Side-chain changes in a minibinder against an Lrp/AsnC family regulator

The surface this binder covers is an exposed beta strand and a neighbouring helix on an Lrp/AsnC family transcriptional regulator from Rhodobacterales. The 72-residue binder pairs its third strand with that strand and rests its first helix against the target's helix.

Target sequence: MLDDIDRRILRLLQADPATAMPELAEATGLTPARATRRVDRLRADRIIQGSHAIIHWPALGYAVSVSLRITLDKAVARAFDEFISAARAVPEVIEIQTFLGRVDVRLSLIARDLSDYQRIYREDVLTLPHIADIEALMTVASVKSDESLPL

Starting binder: MTKKERMLELVDKMFDLMSEIAERYSPEEIEEFFETFGFYMRLGDDFSIHLYGADENEDGELNFYYRVKINN

Modelled complex:
Amino acid sequence: MLDDIDRRILRLLQADPATAMPELAEATGLTPARATRRVDRLRADRIIQGSHAIIHWPALGYAVSVSLRITLDKAVARAFDEFISAARAVPEVIEIQTFLGRVDVRLSLIARDLSDYQRIYREDVLTLPHIADIEALMTVASVKSDESLPL
Amino acid sequence: MTKKERMLELVDKMFDLMSEIAERYSPEEIEEFFETFGFYMRLGDDFSIHLYGADENEDGELNFYYRVKINN
Repeated sequence: MLDDIDRRILRLLQADPATAMPELAEATGLTPARATRRVDRLRADRIIQGSHAIIHWPALGYAVSVSLRITLDKAVARAFDEFISAARAVPEVIEIQTFLGRVDVRLSLIARDLSDYQRIYREDVLTLPHIADIEALMTVASVKSDESLPL
Repeated sequence: MTKKERMLELVDKMFDLMSEIAERYSPEEIEEFFETFGFYMRLGDDFSIHLYGADENEDGELNFYYRVKINN
């Protein structure tokens, strides 16, 4: 069962997942060792399952982002499980969302540019099993410039 | 040329068109193009590809909307 100290830890980490352990300990009245032990137990019990950052991918050189809505072949009984297993192996797929009914899957992908995405699409997306339909929104970021350069 | 190779050739043509649109056309020209023409290709009943829209978002990024249907 979660006690009041555990709940306070969770509130602090929910508000700021980057809270340093000494700071967390001070805020909860624990020694750093005891705070660490509580956090480790919360992770082991899967009360804390992780955290994630929202990344601005174009700043890292990924100018293309793609949202794919994929409809699977309804006649294939193992289509969902086989598709998900294969999709997890594609490095450029940064998110997989599944829906009730296990027929529709949404993939989020990143690529450096259109040419890079074309390669990924040919080699890693269209080779995924059991696809019946892909509907896509592809966004291509542009690099802003305050000047015109002669070419 | 196998069916798979022909399908990939059609996909390549769609990406070539996207690149040309991104490189050469203003947002106004793009909007007019898709109101009038669009881009649709198919290989019998087994495969179709439809680039049916493009526009520019508030941040100046170019969006493409496409659909691929595959009958196995």

All structures and binding effects here are computed, and only experiments could confirm them. Each mutant is built from and compared with the incumbent, the best design so far. Changes always refer to binder residues.

1. L8E, D12T, Y66M and N72I together come out far behind in the prediction, with no reliable pose. In the starting helix, L8 leans on target R122, while D12 salt-bridges it and hydrogen-bonds to target Q118. Threonine lacks that charge, and methionine cannot replace strand residue Y66's hydrogen bond to target Y117. Either loss could matter.

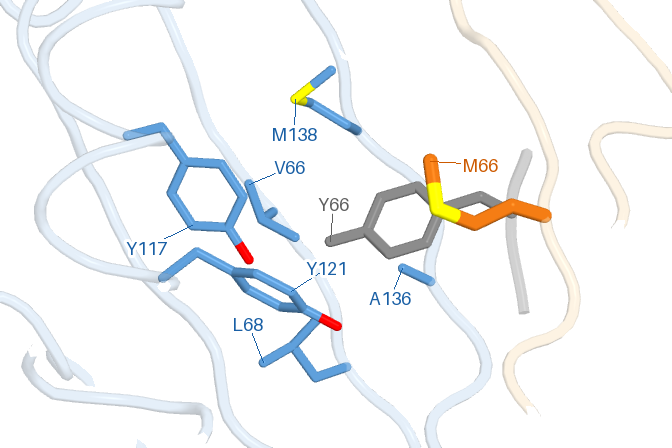
Y66M overlaid on the earlier pose near target Y117, Y121 and A136, with the old side chain gray, the new one orange and target residues blue. Only one of the repeated predictions is pictured each time, with dashes for its possible hydrogen bonds; the text follows the consensus of the predictions, so the two can differ.

2. With Y66F and K69E, the modelled interaction gets much weaker and the binder's placement becomes uncertain. Phenylalanine keeps the ring but drops the hydroxyl that bonds to target Y117. K69 only grazes the target, though a glutamate there might be repelled by target D133.

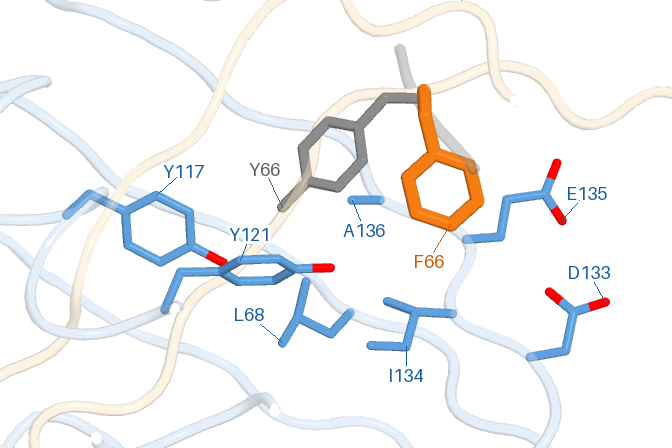
Y66F overlaid on the earlier pose near target Y117, Y121 and A136.

3. D59K plus N63A falls far behind in the prediction, leaving no dependable pose. Strand residue N63 lies against target L137 and hydrogen-bonds to T139, a bond alanine's side chain cannot make. The loop change also puts positive charge near target K144, so the cause is unresolved.

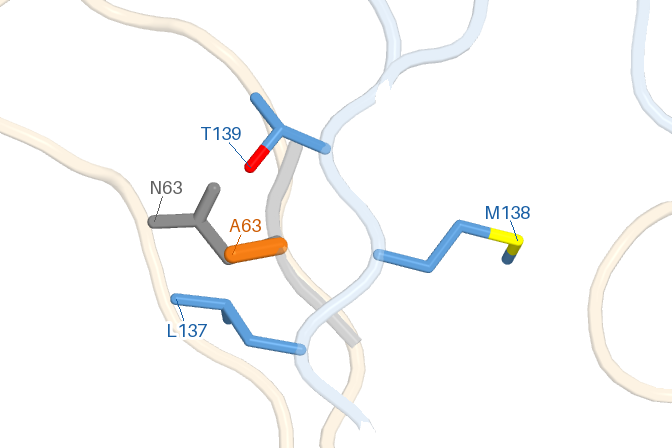
N63A beside target L137, M138 and T139.

4. N63Q and R67W make the modelled interaction much weaker, with no settled arrangement to inspect. Glutamine retains an amide, whereas tryptophan gives up the salt bridge from strand residue R67 to target D133. That looks the likelier cost.

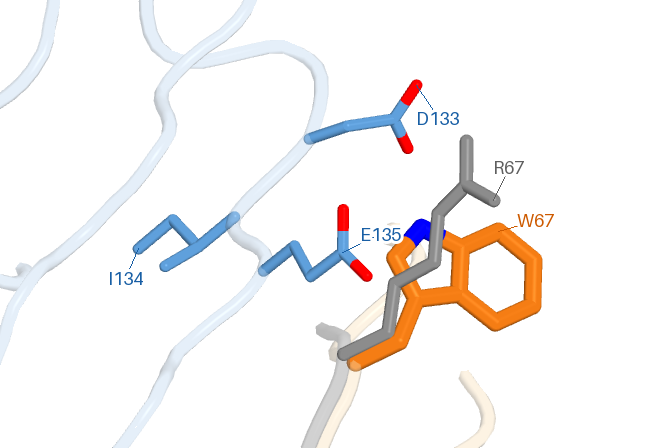
R67W beside target D133, I134 and E135.

5. The mutant with E61N, N63Q, Y65H and V68T comes out ahead in the prediction and becomes the incumbent. Along the binder strand, N61 hydrogen-bonds to the backbone of target S142, Q63 keeps the bond to target T139, and H65 still covers target L137. T68 is about valine's size but adds a hydrogen bond to target Y121. Binder F15 also gains contact with target L114. The added polar bonds plausibly help, though no change is isolated.

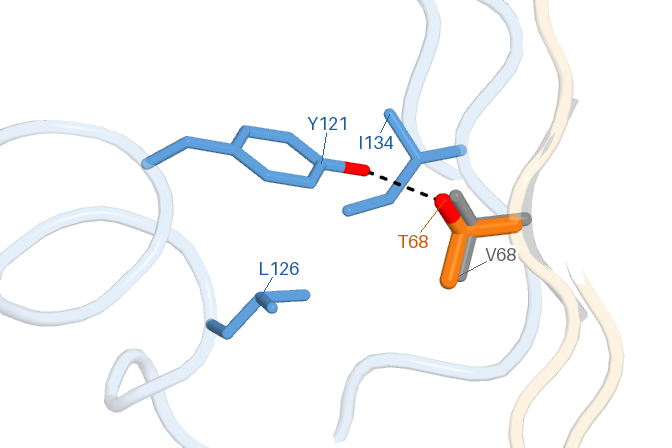
V68T beside target Y121, L126 and I134.

6. R67I with I70V lands far behind in the prediction, without a trustworthy pose. Isoleucine suits strands but cannot pair with the charge on target D133. Valine also shortens the side chain resting on target I131.

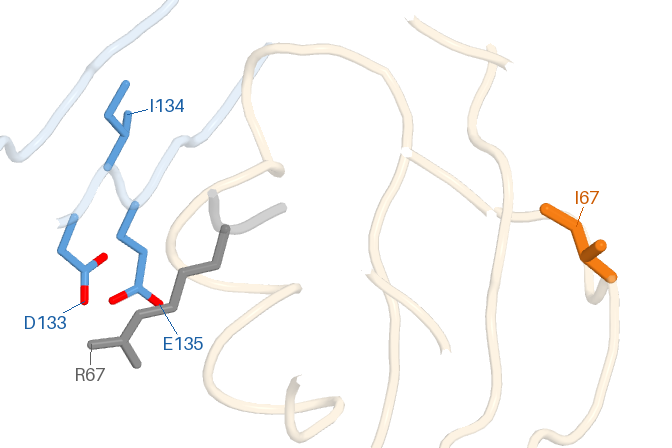
R67I overlaid on the earlier pose near target D133, I134 and E135.

7. For F64Y and Y66A, the modelled interaction is much weaker and the docking uncertain. Alanine removes the ring lying against target Y121 and A136, along with the bond to Y117. Meanwhile, position 64 gains a hydroxyl near greasy target M138, where it may lack a partner.

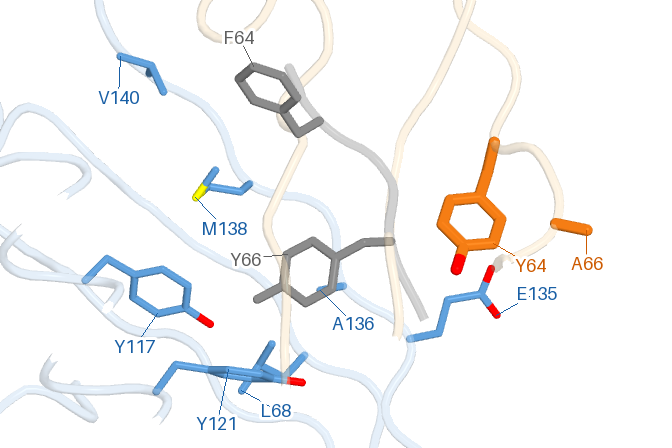
Y66A and F64Y overlaid on the earlier pose near target Y117, Y121, A136 and M138.

8. Combining N61A, L62Q, H65E and R67E puts the mutant far behind in the prediction, with no clear pose. Alanine removes the amide that reaches target S142, and glutamate at 67 faces target D133 with a like charge. The other changes put more polar groups by target V140 and L137, so several things could contribute.

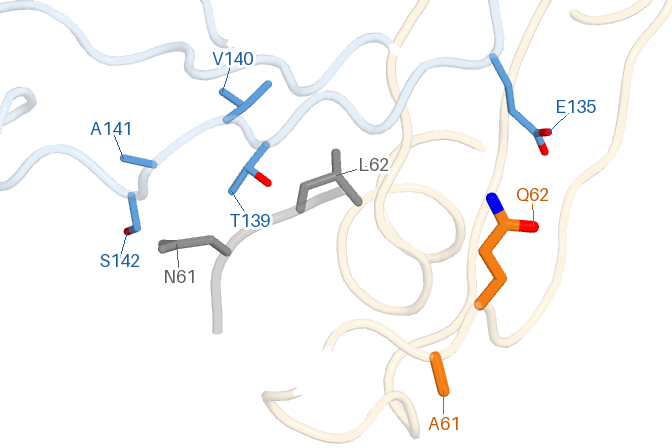
N61A and L62Q overlaid on the earlier pose near target T139, V140, A141 and S142.

9. F64Y returns alongside Y66W, and the modelled interaction gets much weaker. No convincing pose emerges. Tryptophan is bulkier than tyrosine and may be unable to reproduce its bond to target Y117. The hydroxyl added beside target M138 remains a second suspect.

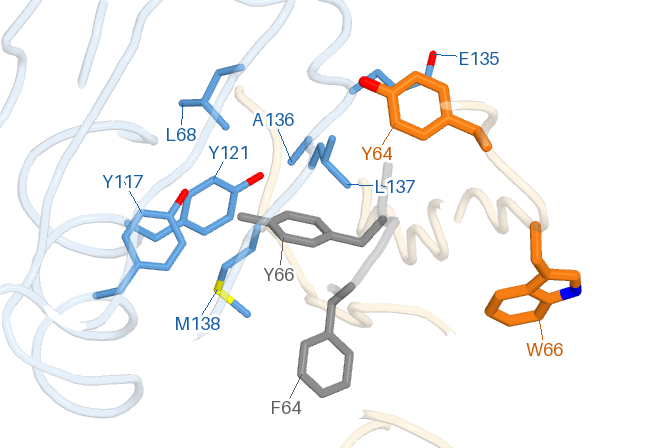
Y66W and F64Y overlaid on the earlier pose near target Y117, Y121, A136 and M138.

10. D12M, F15M, N57D and R67M come out far behind in the prediction, with the binder poorly located. The methionines eliminate the salt bridges to target R122 and D133 and replace the ring nestled among target L114, Y117, Q118 and Y121. N57 is peripheral, so those losses seem more relevant.

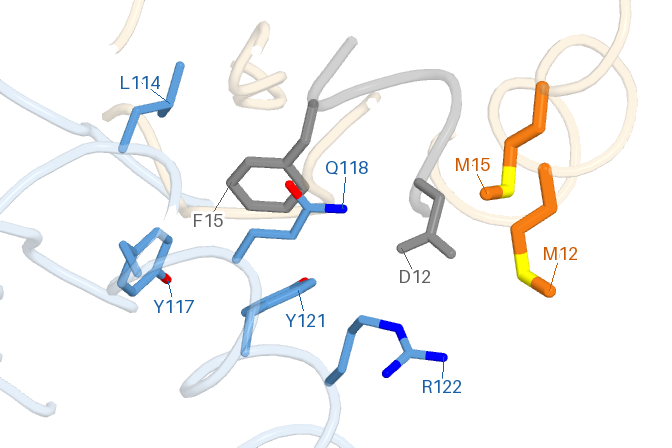
F15M and D12M overlaid on the earlier pose near target L114, Y117, Q118, Y121 and R122.

11. The modelled interaction gets much weaker with K4R, D12H, Q63E and F64Y, and the pose is unreliable. Histidine cannot supply aspartate's negative charge to target R122. Glutamate changes the hydrogen-bonding group at target T139, and tyrosine again alters the ring next to target M138. These effects cannot be separated.

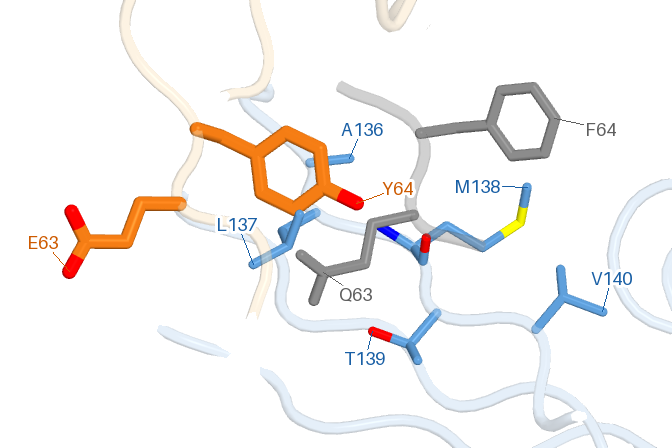
F64Y and Q63E overlaid on the earlier pose near target L137, M138 and T139.

12. K4H, D12L, R67K and K69H also finish far behind in the prediction, yielding no firm pose. Lysine preserves the charge facing target D133, though not arginine's reach or geometry. Since leucine simultaneously removes the polar links to target Q118 and R122, this does not show that lysine is inadequate.

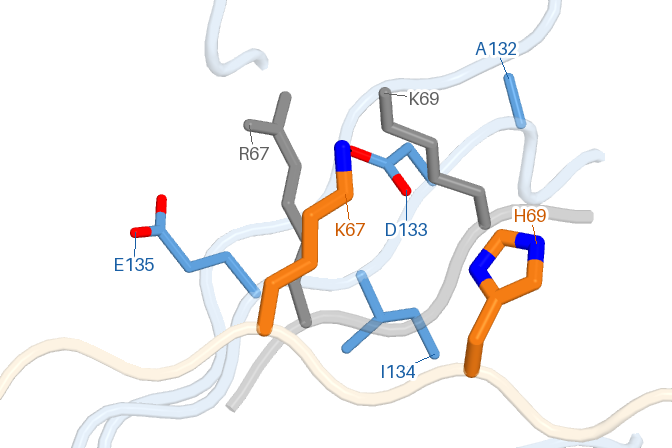
R67K and K69H beside target A132, D133, I134 and E135.

13. With L8I, V11T, L62I and K69L, the modelled interaction gets weaker. All these positions still touch the target, and T11 and I62 add packing on target L126 and V140. However, binder F15, M18 and R67 lose packing on target L114, M138 and D133, respectively. A small shift in seating may outweigh the local gains.

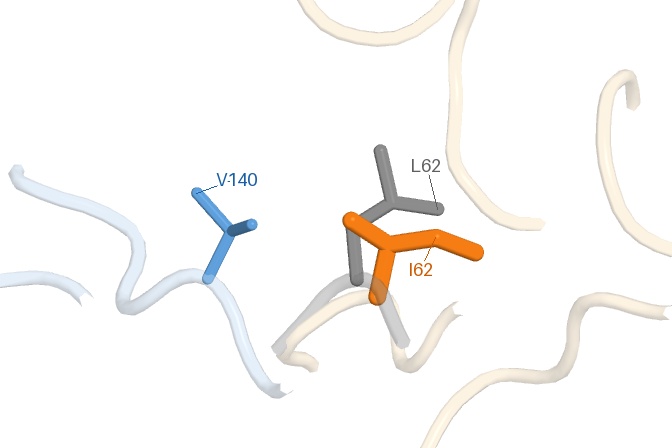
L62I beside target V140.

14. A22M and N72H come out ahead in the prediction, giving a new incumbent. Helix residue A22 has no steady target contact, while the longer methionine reaches target L114 and V140. Terminal H72 keeps asparagine's hydrogen bond to the backbone of target I131. Binder Y66 gains packing on target Y117, and binder K69 loses it on target D133. Better hydrophobic coverage is a reasonable explanation, though both changes arrive together.

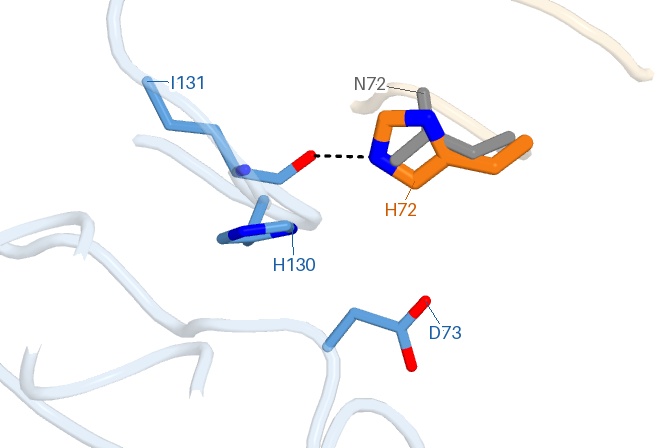
N72H beside target D73, H130 and I131.

15. L62Y with F64V makes the modelled interaction much weaker, and no credible pose remains. In the incumbent, these positions form backbone hydrogen bonds with target V140 and M138. The new side chains could allow those bonds, but valine offers M138 less surface and tyrosine may crowd the strand's end.

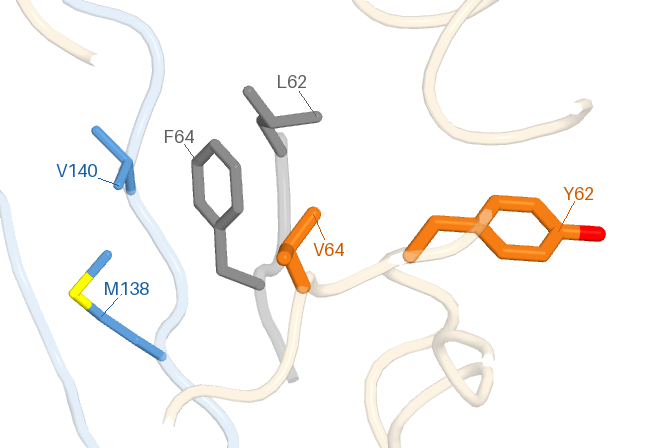
L62Y and F64V overlaid on the earlier pose near target M138 and V140.

16. The mutant carrying M18I and Y25M comes out ahead in the prediction and takes over as incumbent. In the helix, I18 touches target L114 and M138 just as methionine does. Loop position 25 has no steady target contact either way, and binder M22 loses its contact with target L114. The contacts do not explain this gain.

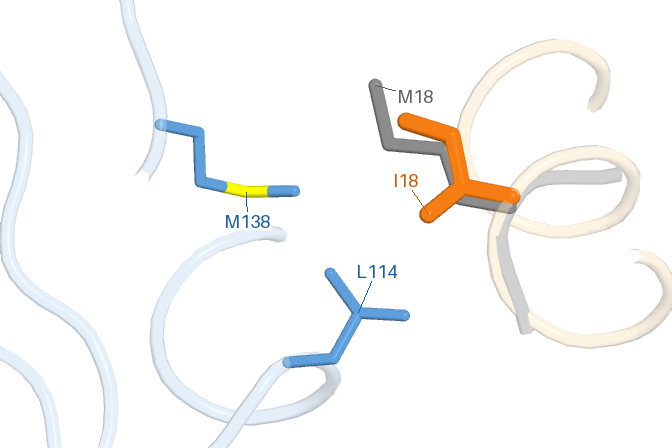
M18I beside target L114 and M138.

Mutant 16 is the best overall, far ahead of the start in the prediction and with a confidently modelled interface. It carries M18I, A22M, Y25M, E61N, N63Q, Y65H, V68T and N72H.

Final binder: MTKKERMLELVDKMFDLISEIMERMSPEEIEEFFETFGFYMRLGDDFSIHLYGADENEDGNLQFHYRTKINH

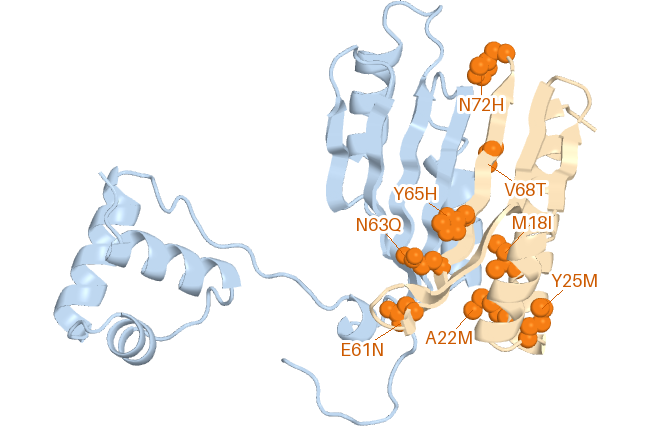
The final complex, with the target pale blue, the binder pale orange and side chains that differ from the start as orange spheres.

For this target, the predictions favor a binder strand whose positions 62, 64, 66, 68 and 70 pair through the backbone with the target's A132 to V140 stretch. Its preferred side chains are phenylalanine at 64 against target M138, tyrosine at 66 for target Y117 and Y121, and arginine at 67 for target D133. Amides at 61 and 63 and threonine at 68 supply hydrogen bonds to target S142, T139 and Y121.

On the binder helix, they favor aspartate at 12 facing target Q118 and R122, an aromatic ring at 15 against the target helix, and hydrophobic residues at 18 and 22 covering target L114, M138 and V140.

The changes to avoid are those that remove the charges at binder positions 12 and 67 or alter the rings at 64 and 66. Every mutant touching those positions comes out far behind in the prediction, although each carries other changes too, so no single residue is shown to be essential.